# Reading a nanobody interface, swap by swap

The target is a polymerase nucleotidyl transferase domain-containing protein from Clostridiaceae, possibly just one domain of it: MKLLNDLKLNKIDNLISLAVFGSYGTKYWREGNSDIDILVLIIKRYDIMDEINLEEIILPILKKFFNYENIHLTFLNMSDYDNRLAKQYLDSKNKLIIDEFKEIDFRLYVNKYLRENEWLIRKTREDSKLLEDINGSRL

The binder starts as this nanobody: EVQLVESGGGLVQPGGSLTLSCAASGFTVSTYDMAWYRQAPGKKRELVAVIETDGKPSYMDSVKGRFTISRDNAKNSVYLQMNSLRAEDTAVYYCAAFLKPRRGRSWGQGTLVTVSS

The site centres on a helical stretch of the target, where hydrophobic Ile48, Met49 and Ile52 lie between acidic Asp47 on one side and Glu55 and Glu56 on the other. The nanobody meets it with framework residues and two binding loops, CDR2 and CDR3. Numbering is sequential along each chain and follows no antibody scheme.

Every structure and binding effect here, however believable, is computed rather than measured. Each variant is compared with the parent sequence, the best design up to that point.

## CDR3 and the target's glutamates

Q: What follows from swapping binder arginine 103 to phenylalanine, glycine 104 to threonine and arginine 105 to lysine? Both arginines form salt bridges with target Glu55, and Arg105 also with Glu56, while Gly104 has no lasting contact.

A: Predicted affinity rises, and this variant becomes the parent sequence. Phe103 rests against target Ile52 and Glu55, Lys105 pairs with target Glu56, and Thr104 has no steady partner. Covering hydrophobic surface with a ring may outweigh the lost salt bridges, though no single swap can take the credit.

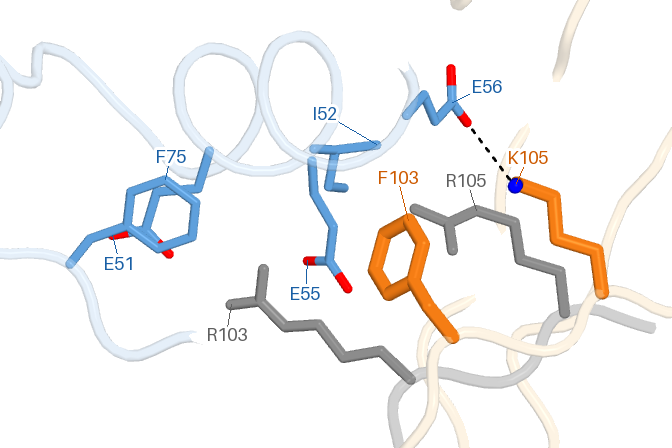
Arginine 103 to phenylalanine and arginine 105 to lysine near target Ile52, Glu55 and Glu56, with old side chains gray, new ones orange and target residues blue. In every panel, a dashed line is a polar contact in that particular model; the discussion ignores those that don't recur across predictions.

## Positions in CDR3 and CDR2

Q: Binder Arg102, in CDR3, now only grazes target Leu59. How does arginine 102 to asparagine fare?

A: It is predicted to bind far more weakly and is set aside. No reliable bound arrangement emerges, which so faint a contact does not explain.

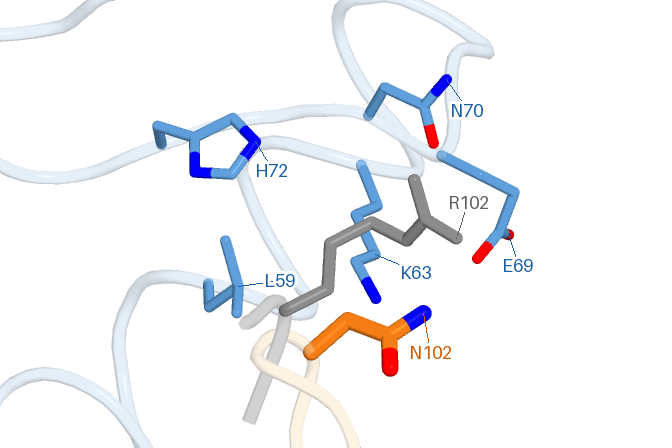
Arginine 102 to asparagine, overlaid on the parent's pose near target Leu59, Asn70 and His72.

Q: In CDR2, Glu52 lies against target Ile48. What does glutamate 52 to phenylalanine do?

A: The predicted loss is large, and the binder's placement becomes uncertain. Although a ring suits isoleucine chemically, it may be too bulky here.

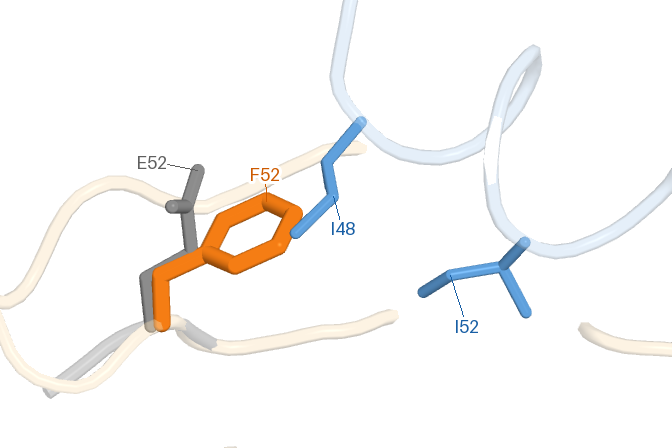
Glutamate 52 to phenylalanine, overlaid on the parent's pose near target Ile48 and Ile52.

Q: What about arginine 102 to aspartate, reversing the binder's charge where it brushes target Leu59?

A: Predicted affinity falls steeply, with no dependable pose. A negative charge may be unwelcome on this acidic surface, but neutral asparagine also does badly, so repulsion is unlikely to be the whole story.

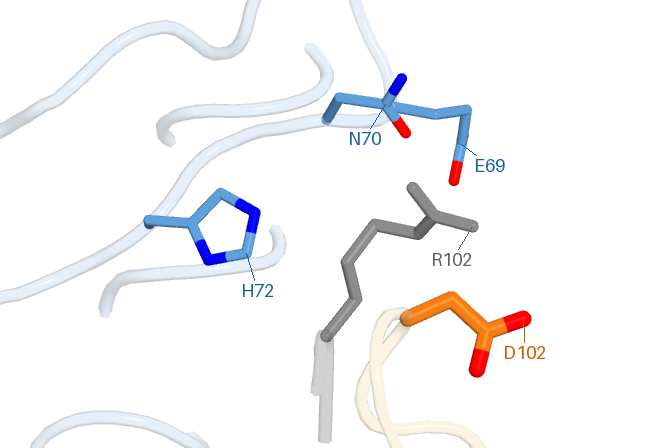
Arginine 102 to aspartate, overlaid on the parent's pose near target Glu69, Asn70 and His72.

Q: And arginine 102 to serine, putting a small hydroxyl side chain at that same glancing contact?

A: This is a much poorer predicted binder, again without a settled position. All three replacements remove length and positive charge, suggesting that one or both matter.

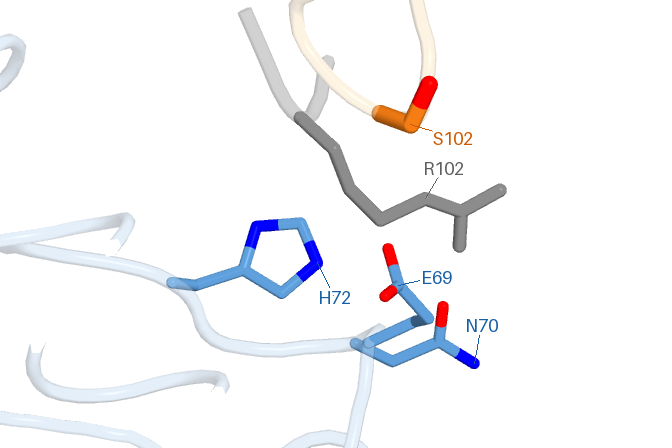
Arginine 102 to serine, overlaid on the parent's pose near target Glu69, Asn70 and His72.

Q: Suppose serine 58 to glycine in CDR2 joins arginine 102 to asparagine and phenylalanine 103 to serine in CDR3. On the target, the first position touches Asp47 and Met49, the second skims Leu59, and the third meets Ile52 and Glu55. What happens?

A: Predicted affinity is far lower, and no clear complex forms in the prediction. Asn102 is damaging alone, so the other swaps cannot be judged.

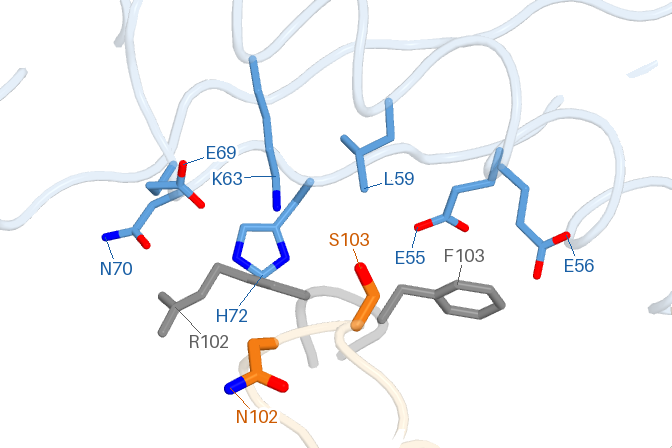
Arginine 102 to asparagine and phenylalanine 103 to serine, overlaid on the parent's pose near target Glu55, Leu59 and His72.

Q: How do serine 58 to tyrosine, proline 101 to serine and phenylalanine 103 to tyrosine work together? Binder Ser58 touches target Asp47 and Met49, Phe103 touches target Ile52 and Glu55, and CDR3's Pro101 has no regular partner.

A: They give a large predicted loss, leaving no trustworthy contacts to read. Crowding at position 58 or a loop loosened without proline could contribute, but neither is tested alone.

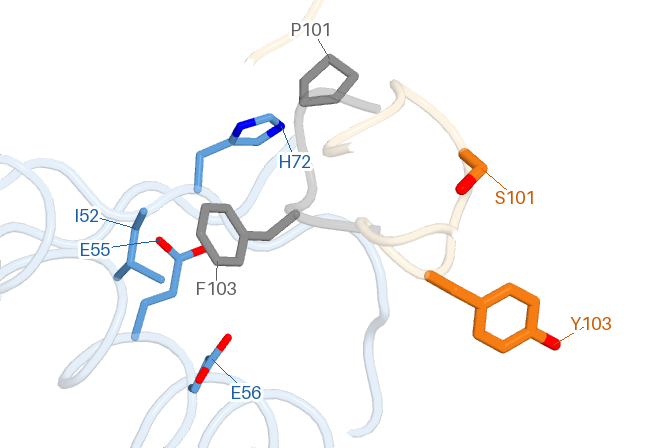
Phenylalanine 103 to tyrosine and proline 101 to serine, overlaid on the parent's pose near target Ile52, Glu55 and His72.

Q: Take binder glutamate 52 to phenylalanine, serine 58 to valine and phenylalanine 103 to arginine. Between them, the old residues touch target Asp47, Ile48, Met49, Ile52 and Glu55. Which way does this go?

A: Predicted affinity falls sharply, and the pose is unresolved. Phe52 could account for that by itself, so the parent sequence stands with little learned about the other two swaps.

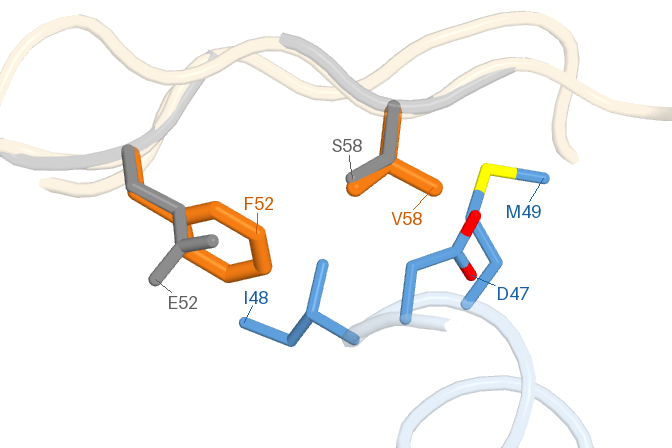
Serine 58 to valine and glutamate 52 to phenylalanine, overlaid on the parent's pose near target Asp47, Ile48 and Met49.

## Around the target's Ile48 and Ile52

Q: CDR3's Phe98 sits against target Ile52. What comes of phenylalanine 98 to tyrosine?

A: The variant is predicted to bind more weakly, and its placement is doubtful. The added hydroxyl may land in hydrophobic surroundings without a hydrogen-bond partner.

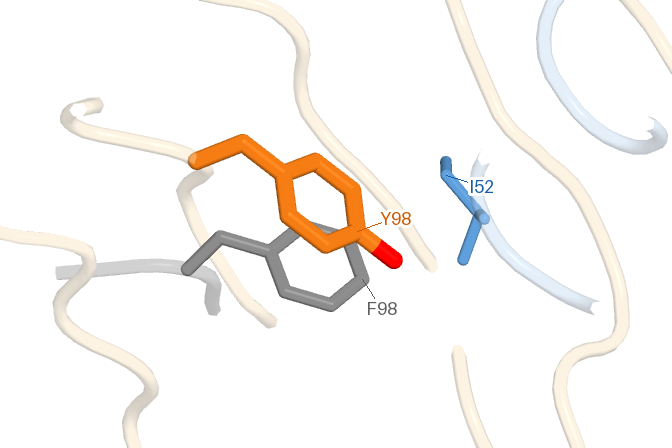
Phenylalanine 98 to tyrosine beside target Ile52.

Q: CDR2's Val50 nestles against target Ile48 and Ile52. What is the effect of one more carbon, from valine 50 to isoleucine?

A: Predicted affinity is much lower, with no convincing fit. Since both side chains are hydrophobic and branched, limited room is a likely cause.

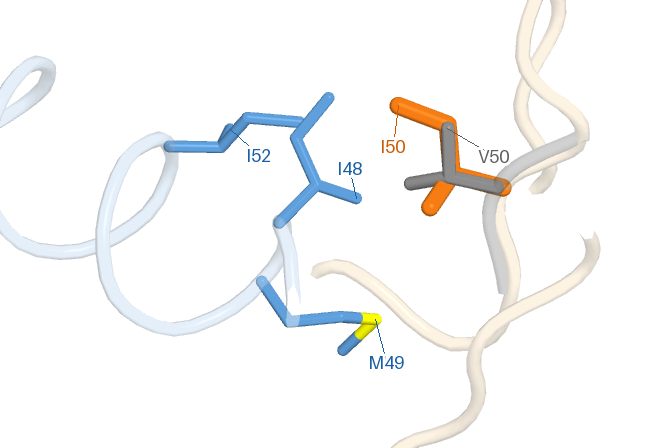
Valine 50 to isoleucine, overlaid on the parent's pose near target Ile48, Met49 and Ile52.

Q: Where binder Glu52 meets target Ile48, how does glutamate 52 to tyrosine compare?

A: It makes a far poorer predicted binder that cannot be placed reliably. Like phenylalanine, tyrosine adds bulk and removes a negative charge, and either could be responsible.

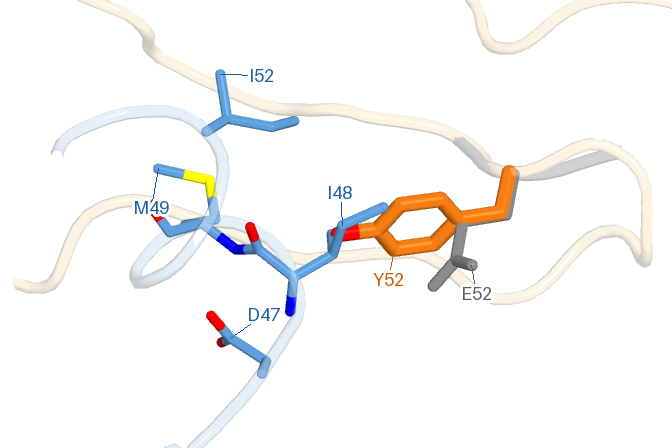
Glutamate 52 to tyrosine, overlaid on the parent's pose near target Asp47, Ile48, Met49 and Ile52.

## The binding loops and the site's charged rim

Q: Leu99, in CDR3, makes no sustained contact with the target. What does leucine 99 to asparagine bring?

A: It brings a large predicted gain and enters the parent sequence. Asn99 has no steady target contact either, but the whole binder shifts. CDR1's Asp33 and CDR2's Glu52 gain salt bridges with target Arg45, and Asp33 also meets target Ile48. Meanwhile, framework Tyr37 lets go of target Glu56, and binder Val50 leaves target Ile52. The effect is probably indirect, perhaps through a change in the shape CDR3 prefers.

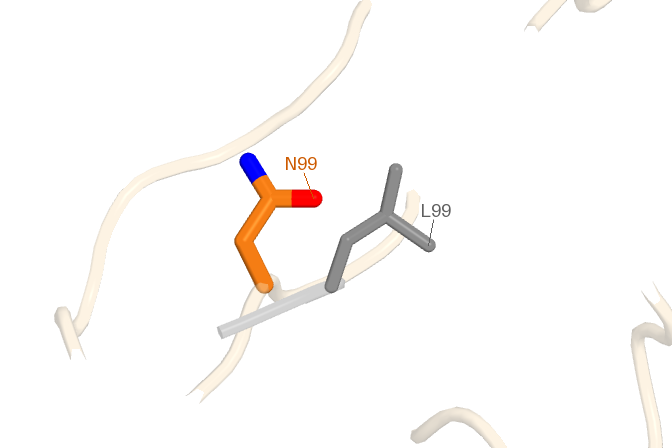
Leucine 99 to asparagine, with the old binder overlaid on the new pose and no target residue near enough to draw.

Q: In this pose, binder Glu52 pairs with target Arg45 and hydrogen-bonds to the Ile48 backbone. CDR2's Lys56 pairs with target Asp47, and binder Arg102 reaches target Asp35, Asp37 and His72. What results from glutamate 52 to tryptophan, lysine 56 to histidine and arginine 102 to asparagine?

A: The variant is predicted to bind much more weakly and has no well-defined pose. Replacing three salt-bridging residues at once is a plausible cause, though their shares cannot be separated.

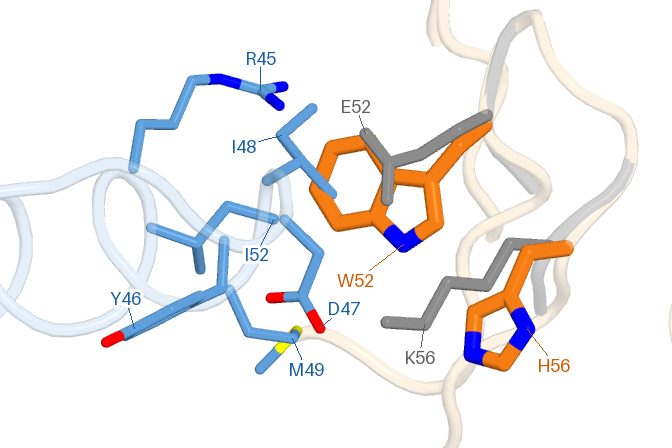
Glutamate 52 to tryptophan and lysine 56 to histidine, overlaid on the parent's pose near target Arg45, Asp47 and Ile48.

Q: Binder Phe103 now lies among target Ile48, Glu51, Ile52, Glu55 and Phe75, with a backbone hydrogen bond to Leu73. How does phenylalanine 103 to asparagine turn out?

A: The predicted loss is large. Asn103 merely brushes target Glu55 and Ile71. The binder moves, regaining Tyr37's hydrogen bond to target Glu56 but losing Asp33's salt bridge to target Arg45. A small polar amide probably cannot fill the space the ring occupies.

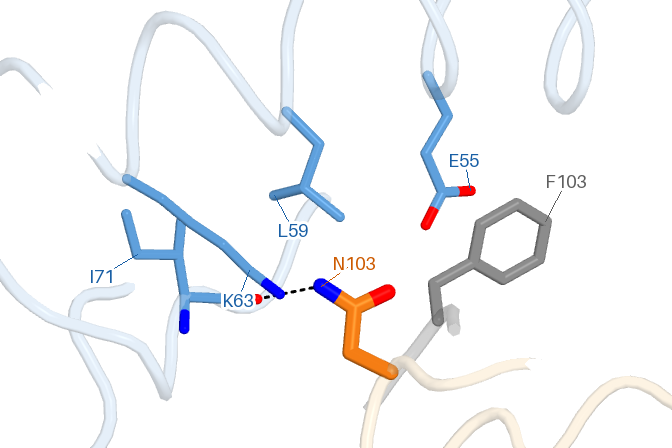
Phenylalanine 103 to asparagine near target Glu55, Leu59 and Ile71, with the old binder overlaid on the new pose.

Q: CDR3's Lys105 forms a salt bridge with target Glu55. What about lysine 105 to asparagine?

A: Predicted affinity falls a long way, so lysine stays. The variant's position is unclear, but a short neutral side chain cannot keep that charge pair, which may explain the result.

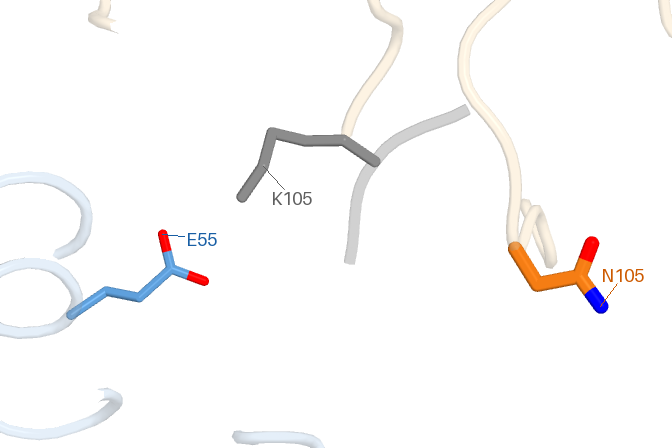
Lysine 105 to asparagine, overlaid on the parent's pose beside target Glu55.

Q: Lys100, also in CDR3, has no consistent target partner. What happens with lysine 100 to arginine?

A: This variant is predicted to bind more tightly, and the swap is kept. Arg100 forms a salt bridge with target Glu51, although it also approaches the target's positive Arg45. Arginine's longer reach and broader charged group may secure a pairing worth more than that repulsion.

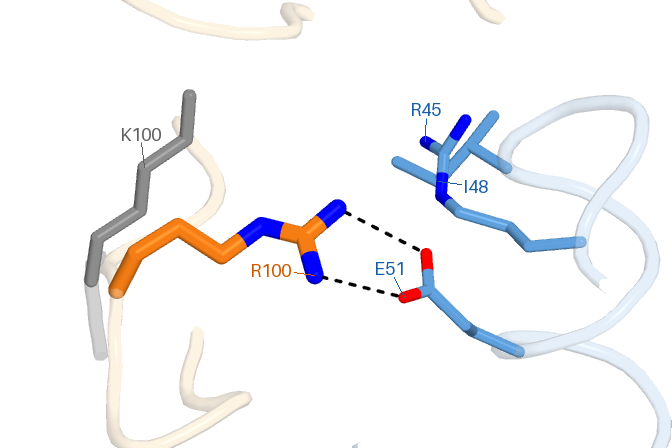
Lysine 100 to arginine near target Arg45, Ile48 and Glu51.

## The whole interface

The best design carries Asn99, Arg100, Phe103, Thr104 and Lys105. Its interface is modelled with confidence, and its predicted affinity is far higher than the starting nanobody's.

Its sequence is: EVQLVESGGGLVQPGGSLTLSCAASGFTVSTYDMAWYRQAPGKKRELVAVIETDGKPSYMDSVKGRFTISRDNAKNSVYLQMNSLRAEDTAVYYCAAFNRPRFTKSWGQGTLVTVSS

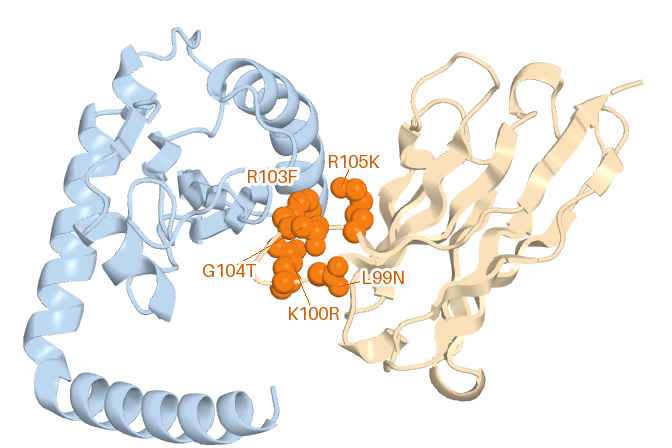
The final complex, with the target pale blue, the binder pale orange and side chains that differ from the start as orange spheres.

The predictions favor a closely fitted hydrophobic centre. Binder Leu47, Val50, Phe98 and Phe103 together cover target Ile48, Met49 and Ile52, with the ring at 103 also reaching target Phe75.

Around that centre, they favor complementary charges. Acidic binder residues at 33 and 52 face target Arg45. Long basic side chains meet the target's acids: binder position 56 pairs with Asp47, 100 with Glu51, 102 with Asp35 and Asp37, and 105 with Glu55. At binder position 99, asparagine is preferred to leucine even without a direct contact.

They disfavor aromatic rings at binder position 52, extra bulk at 50, a hydroxyl on the ring at 98, and short polar replacements at 102, 103 or 105.